The starting design was a 73-residue minibinder directed at a DUF4268 domain-containing protein from Flavobacteriales.

Target sequence: MNDWISFQKKELMMEIHLGEQNMEEELLLFWKKIKLSPEVWKCSDVIEENFWVVAQYQHYIIWYNDIEEGFNISTFSTKHEILEYGASRNELNFAVLQLKTIIQ

Starting binder sequence: SFFGRIPRNEEEAYEKFRFVFRYLRGEILRVLEEIKRSLPPGDLREQYRVQALILYGLKQALRRRFFGPFESQ

Structure prediction before any mutation:
């Protein structure tokens, strides 16, 4: 199995920490409910590349696009496959807020 | 120089890859924004798609440049 990824987990954790620092209490509680231990998933939309997925709620995921340097929301139907490529350059707190808004 | 020397191991390859990628990504984005400002407004979605393909191509080229010696044939 080849799930190589060029963006190191330690750098991802720094981006996550930055986003967590900017979350208000209510948002932070939501984030803690949906966060995952980071996992590598594959995206085959637009480009074929591996990315870190950091959260899941139902069929929604939050993942980090290290090419664009930002967190994105996408969906999946098959576990470990990102259905939609996204080029948002949002810090984590904005992505978490956006997801919270979508599901409420 | 840092860019010309073959990496000794995967950790050095990663450090070189990340440094060069972030630098060139920044320069490419700057140039793309300058071009965008000198043209009539275009299809924003197509512009993002083209930008993604350019940056992905850069990532793949740098992956081969720095990680090629360590990848299985």
């Amino acid at each position: 199995m080849n799930d190589w990824i060029s963006f190191q987990k330690k750098e991802l954790m720094m981006e996550i920490h930055l986003g967590e620092q900017n979350m208000e209490e209510e948002l932070l509680l939501f984030w803690k409910k949906i966060k995952l231990s980071p996992e590598v998933w594959k995206c085959s939309d637009v480009i074929e590349e591996n990315f870190w997925v950091v959260a899941q709620y139902q069929h929604y995921i939050i993942w980090y696009n290290d090419i664009e340097e930002g967190f994105n929301i996408s969906t999946f139907s098959t576990k470990h496959e990102i259905l939609e490529y996204g080029a948002s350059r949002n810090e984590l707190n904005f992505a978490v807020l956006q997801l919270k808004t979508i599901i409420q | 120089s840092f860019f010309g020397r073959i990496p000794r191991n995967e950790e050095e390859a990663y450090e070189k890859f990340r440094f060069v990628f972030r630098y060139l990504r920044g320069e490419i984005l700057r140039v793309l924004e300058e071009i965008k400002r000198s043209l009539p407004p275009g299809d924003l979605r197509e512009q993002y798609r083209v930008q993604a393909l350019i940056l992905y191509g850069l990532k793949q080229a740098l992956r081969r440049r720095f990680f090629g010696p360590f990848e299985s044939q």

All structures were computed, and each effect came from comparing modelled interfaces rather than from measurement.

The binder lay against the target with two helices. From helix 1, Tyr14 rested on the target's Phe7, Gln8 and Glu11, while Arg18, Arg22 and Arg25 paired with target glutamates. From helix 2, Lys59 formed salt bridges with the target's Glu49 and Asp66, and Arg63 and Phe67 touched its Trp4. The binder's Phe21, Leu55, Tyr56 and Lys59 gathered around the target's Ile67.

## Step 1: F17M and K59G

Predicted binding by the F17M/K59G variant trailed that of the starting design. Phe17 had rested on the target's Ser6, while Lys59 had hydrogen-bonded to Ser6 and bridged Glu49 and Asp66. The variant could not be placed reliably. Glycine removes the charge and tends to destabilize helices, making it the likelier cause, though F17M may have contributed.

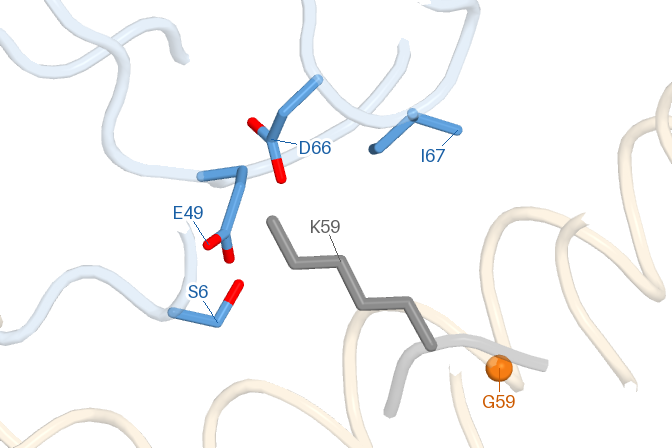
K59G is overlaid on the earlier pose, with the old side chain gray, the new residue orange and target Ser6, Glu49, Asp66 and Ile67 blue. Throughout, dashed lines are the polar contacts of just the one model drawn; the text goes by what most predictions agree on, which may be fewer bonds.

## Step 2: L55I, K59D and R63I

According to the prediction, the L55I/K59D/R63I variant bound worse than the starting design. Leu55 had touched the target's Ile67, and both basic residues had paired with its Glu49. No dependable pose emerged. An aspartate at 59 would face two target carboxylates, so repulsion was a plausible explanation.

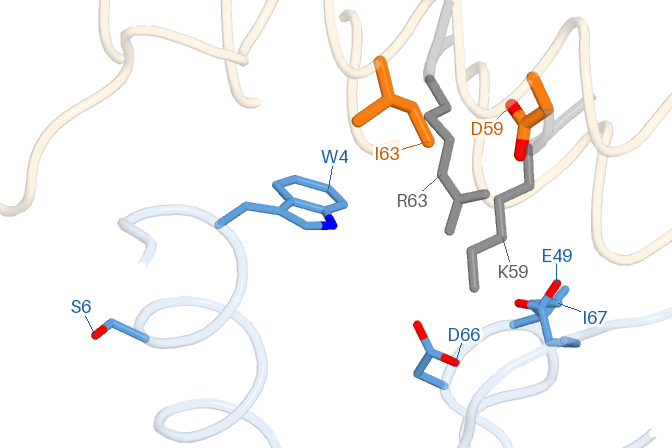
K59D and R63I are shown near target Trp4, Glu49 and Asp66.

## Step 3: R25Y

R25Y was predicted to weaken binding. Arg25 had formed a salt bridge with the target's Glu69 and a hydrogen bond to the backbone of Glu68. The variant's placement was uncertain, perhaps because a neutral, rigid ring could not supply the contacts that this pose used.

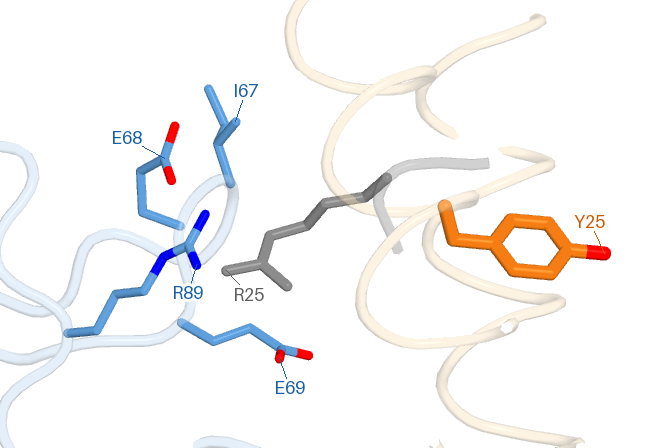
R25Y is shown near target Glu68, Glu69 and Arg89.

## Step 4: R25D and F67T

The R25D/F67T mutant was expected to bind about as well as the starting design. Its pose, however, was different. Asp25 hydrogen-bonded to the target's Ser88 instead of pairing with Glu69, and Thr67 lost the contact with Trp4. The tie therefore did not show that aspartate suited the original site.

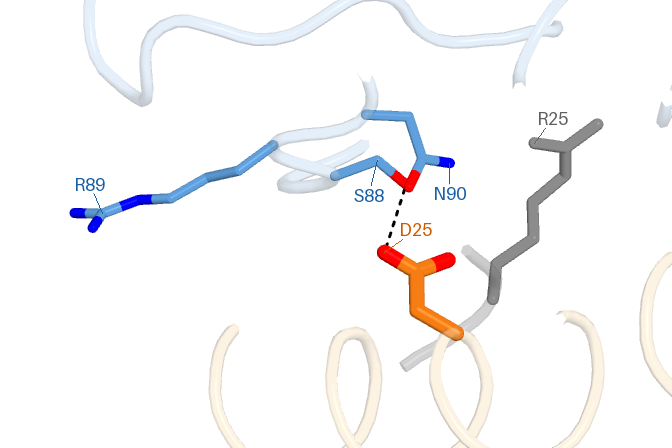
R25D is shown near target Ser88, Arg89 and Asn90, with the old binder overlaid on the new pose.

## Step 5: E10R and D43S

With E10R and D43S, the binder's engagement with the target was likely to be preserved. Neither position 10 in helix 1 nor position 43 in a loop touched the target consistently, before or after, which probably explained the indifference.

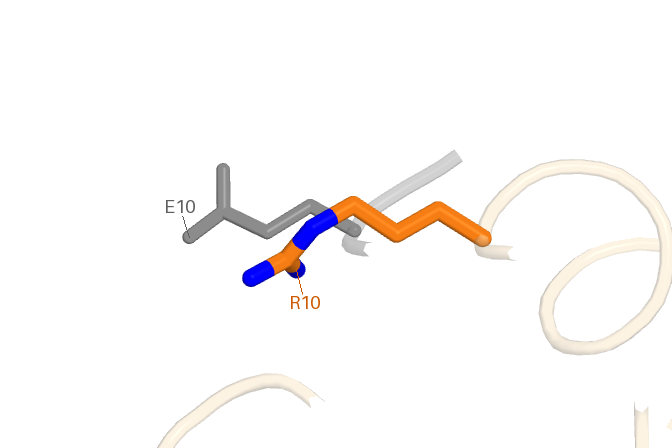
E10R is shown with no target residue close enough to draw.

## Step 6: Q51F, A52Y and R63K

Modelled binding by the Q51F/A52Y/R63K variant fell short of the starting design's. Gln51 had hydrogen-bonded to the target's Glu68, Ala52 had sat against Tyr85, and Arg63 had contacted Trp4 and Glu49. The model found no convincing arrangement. Phenylalanine cannot make that hydrogen bond, and two new rings may have crowded helix 2 away from the target.

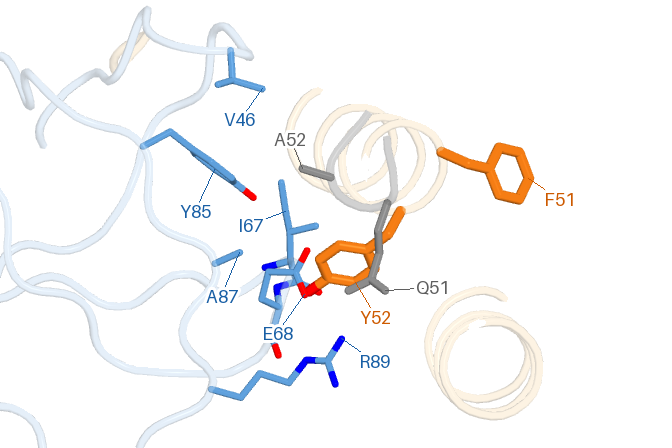
Q51F and A52Y are overlaid on the earlier pose near target Glu68 and Tyr85.

## Step 7: R63E and F67N

The prediction had the R63E/F67N variant binding worse than the starting design. Both original side chains had lain against the target's Trp4, and the variant's pose was unresolved. The smaller polar replacements presumably covered that ring poorly, and Glu63 may also have repelled the target's Glu49.

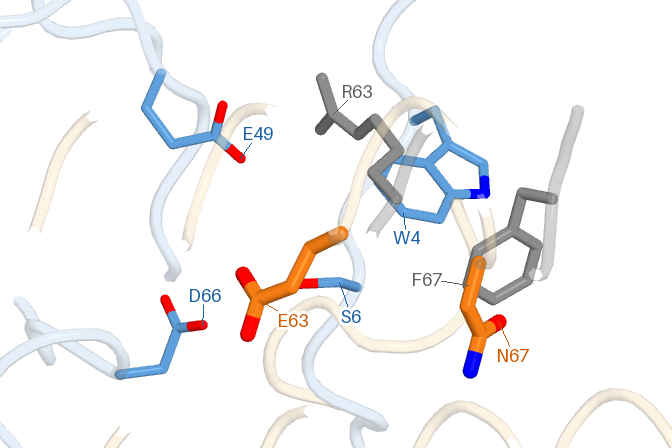
R63E and F67N are overlaid on the earlier pose near target Trp4 and Glu49.

## Step 8: L29Y

L29Y greatly improved predicted binding. Leu29, in helix 1, had only leaned on the target's Arg89. Tyrosine kept that contact and added a hydrogen bond to Glu68, which the binder's Leu55 now also touched. A ring tipped with a hydroxyl apparently served both target residues at once. This variant became the best design so far.

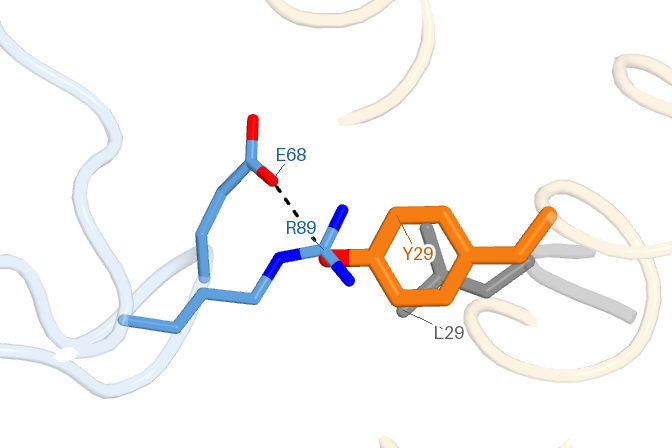
L29Y is shown near target Glu68 and Arg89.

## Step 9: Y56F

The Y56F mutant was expected to bind much as the best design so far did. Phenylalanine retained the contacts with the target's Ile47, Glu48 and Glu49 but lost the hydrogen bond to the Glu48 backbone. The hydroxyl thus seemed to add little. The substitution was not kept.

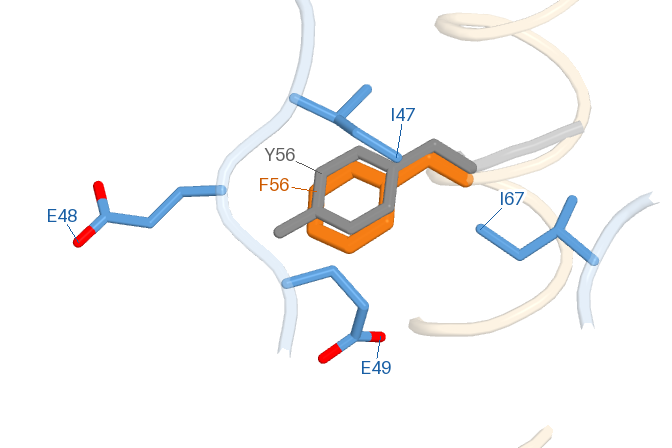
Y56F is shown near target Ile47, Glu48 and Glu49.

## Step 10: E10R, Y56H and R63I

Once the binder took on E10R, Y56H and R63I, its predicted engagement exceeded that of the best design so far. His56 kept the backbone hydrogen bond to the target's Glu48 and added one to Glu49, a natural partner for a ring NH. Arg10 now reached Trp4, whereas Ile63 left Trp4 and only grazed Ile5, and Leu55 lost its Glu68 contact.

All three substitutions were carried forward, and none could be credited alone. The presence of R63I here suggested that the other substitutions had caused the loss in step 2.

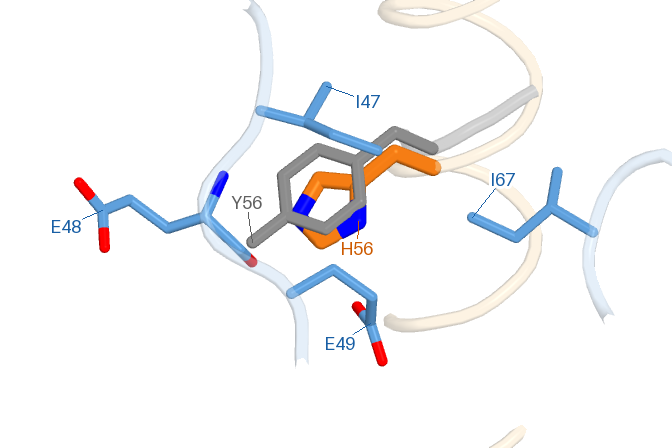
Y56H is shown near target Ile47, Glu48 and Glu49.

## Step 11: L55W

Computed binding by the L55W variant lagged far behind that of the best design so far. Leu55 had fitted against the target's Ile67, and with tryptophan no trustworthy pose remained. The indole was probably too large for this space.

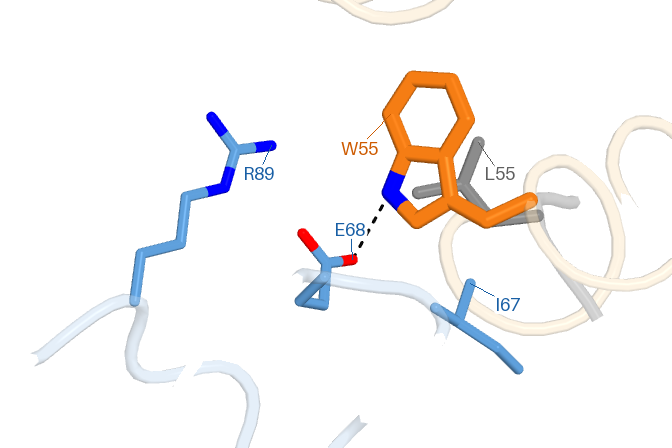
L55W is shown near target Ile67, Glu68 and Arg89.

## Step 12: E11Y, Y14R and L55R

By the prediction, the E11Y/Y14R/L55R variant bound far worse than the best design so far. The binder's Glu11 had paired with the target's Lys10, Tyr14 had covered the target's Ser6, Gln8 and Glu11, and Leu55 had met its Ile67. The variant had no settled placement. Losing a salt bridge, losing a ring at 14 or placing a charge against isoleucine could each have contributed.

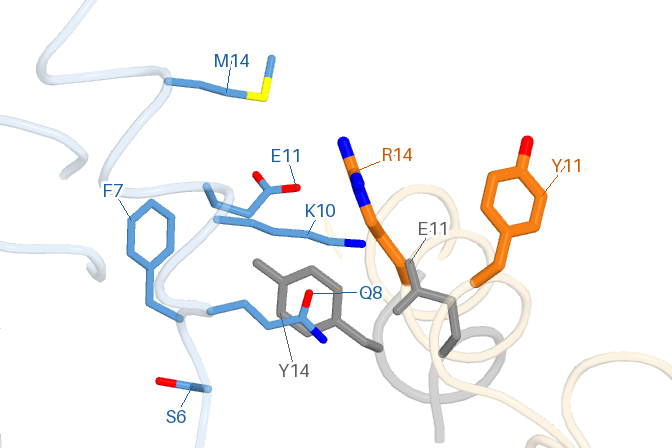
E11Y and Y14R are overlaid on the earlier pose near target Phe7, Gln8, Lys10 and Glu11.

## Step 13: Y14Q and A52M

Y14Q with A52M sharply weakened predicted binding relative to the best design so far. Tyr14 had lain along the target's N-terminal helix, and Ala52 against its Tyr85. The model could not position the variant with confidence. Glutamine lacks tyrosine's flat surface and methionine needs more room than alanine, but their effects could not be separated.

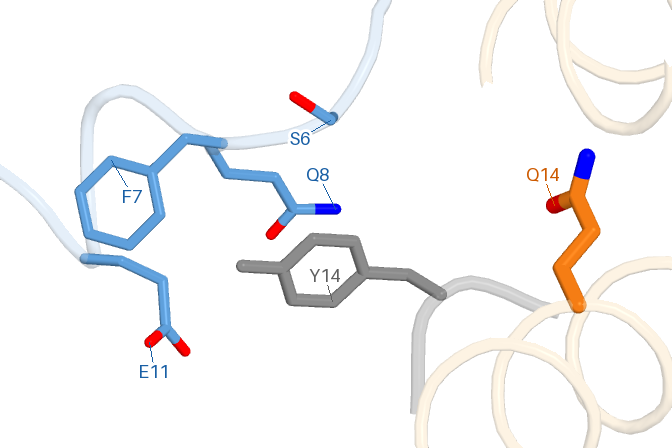
Y14Q is overlaid on the earlier pose near target Ser6, Phe7, Gln8 and Glu11.

## Step 14: R64S and F67Y

The R64S/F67Y mutant was expected to bind more avidly than the best design so far. Tyr67 kept phenylalanine's contact with the target's Trp4, reached Met1 and hydrogen-bonded to Asp3. The binder's Arg10, Glu11 and Tyr14 also gained contacts with the target's Asp3, Phe7 and Trp4, respectively. Position 64 had no lasting contact in either form, so the new hydroxyl at 67 was the likelier cause. Both substitutions were kept.

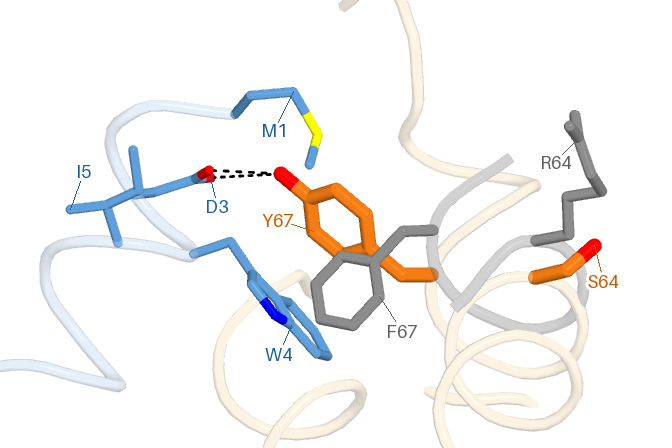
R64S and F67Y are shown near target Met1, Asp3 and Trp4.

## Step 15: G4L, Y29L and H56Y

With G4L, Y29L and H56Y, predicted engagement dropped far below that of the best design so far. Loop position 4 stayed clear of the target, while the two reversions removed hydrogen bonds to its Glu68 and Glu49. The binder's Arg18 and Lys59 also lost contacts, and a new salt bridge from its Arg45 to the target's Asp45 evidently did not compensate. The result agreed with the value of Tyr29 seen in step 8.

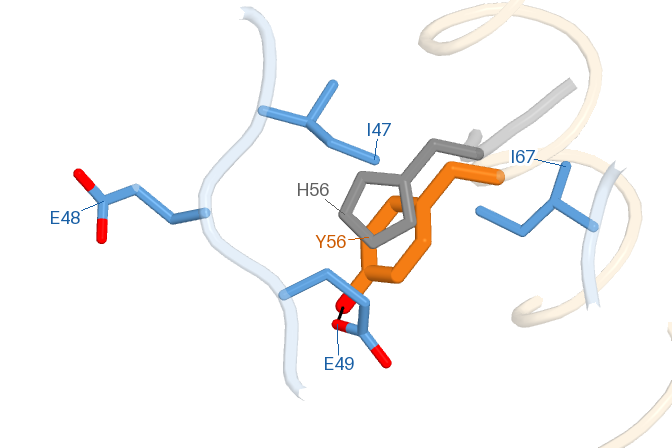
H56Y is shown near target Ile47, Glu49 and Ile67.

## Step 16: R25A, L53K and K59R

Predicted binding by the R25A/L53K/K59R variant was far below that of the best design so far. Arg25 had paired with the target's Glu69, Leu53 had brushed Val46 and Ile47, and Lys59 had bridged Glu49 and Asp66. No reliable pose was found. Alanine cannot form a salt bridge, and arginine, although still positive, may have fitted poorly at 59.

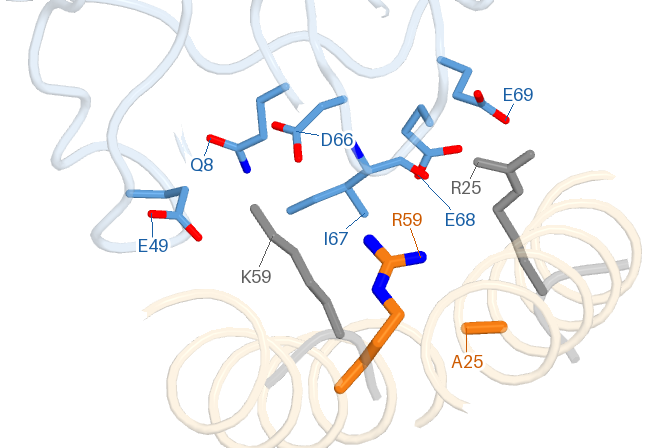
R25A and K59R are overlaid on the earlier pose near target Glu49, Asp66 and Glu69.

## Step 17: E71Q

According to the prediction, the E71Q variant bound about as well as the best design so far. Glu71, in the binder's tail, had only skimmed the target's Met1, and glutamine made no regular contact, so little seemed to be at stake. The substitution was not kept.

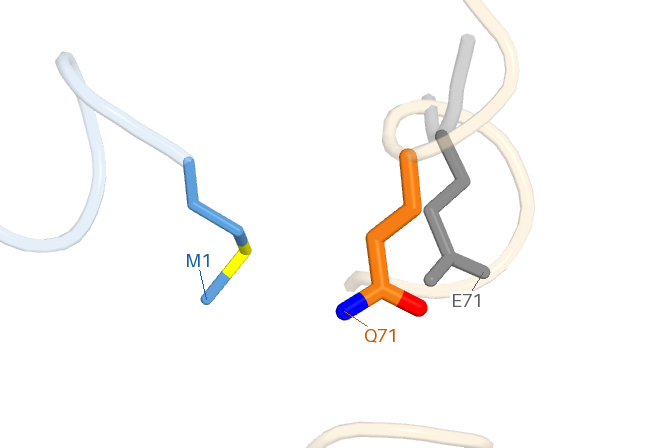
E71Q is shown near target Met1.

## What the predictions favored

The best design overall came from step 14. It carried E10R, L29Y, Y56H, R63I, R64S and F67Y, had a confidently modelled interface, and was predicted to bind far better than the start.

Final binder sequence: SFFGRIPRNREEAYEKFRFVFRYLRGEIYRVLEEIKRSLPPGDLREQYRVQALILHGLKQALISRFYGPFESQ

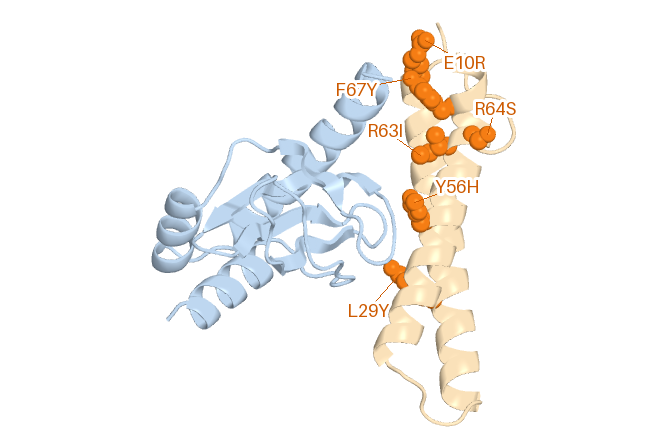
The final complex is shown with the target pale blue, the binder pale orange and the substituted side chains as orange spheres.

The predictions favored a binder that met the target's acidic surface with positive charges: Arg10 at Asp3, Arg18 and Arg22 at Glu11 and Glu69, Arg25 at Glu69, and Lys59 between Glu49 and Asp66. Nonpolar contacts came from the binder's Phe21 and Leu55 around the target's Ile67, and from Tyr14, Phe17 and Ile63 around its Trp4.

They also favored rings that could both pack and donate a hydrogen bond to a target carboxylate. Tyr29, facing Glu68, was the clearest case, while His56 at Glu49 and Tyr67 at Asp3 were supported only in combination with other substitutions.

The changes to avoid in this pose were tryptophan at binder position 55 and tyrosine at 25. Less certainly, since they were tried only in groups, the predictions also disfavored enlarging Ala52 or replacing Tyr14 or Lys59.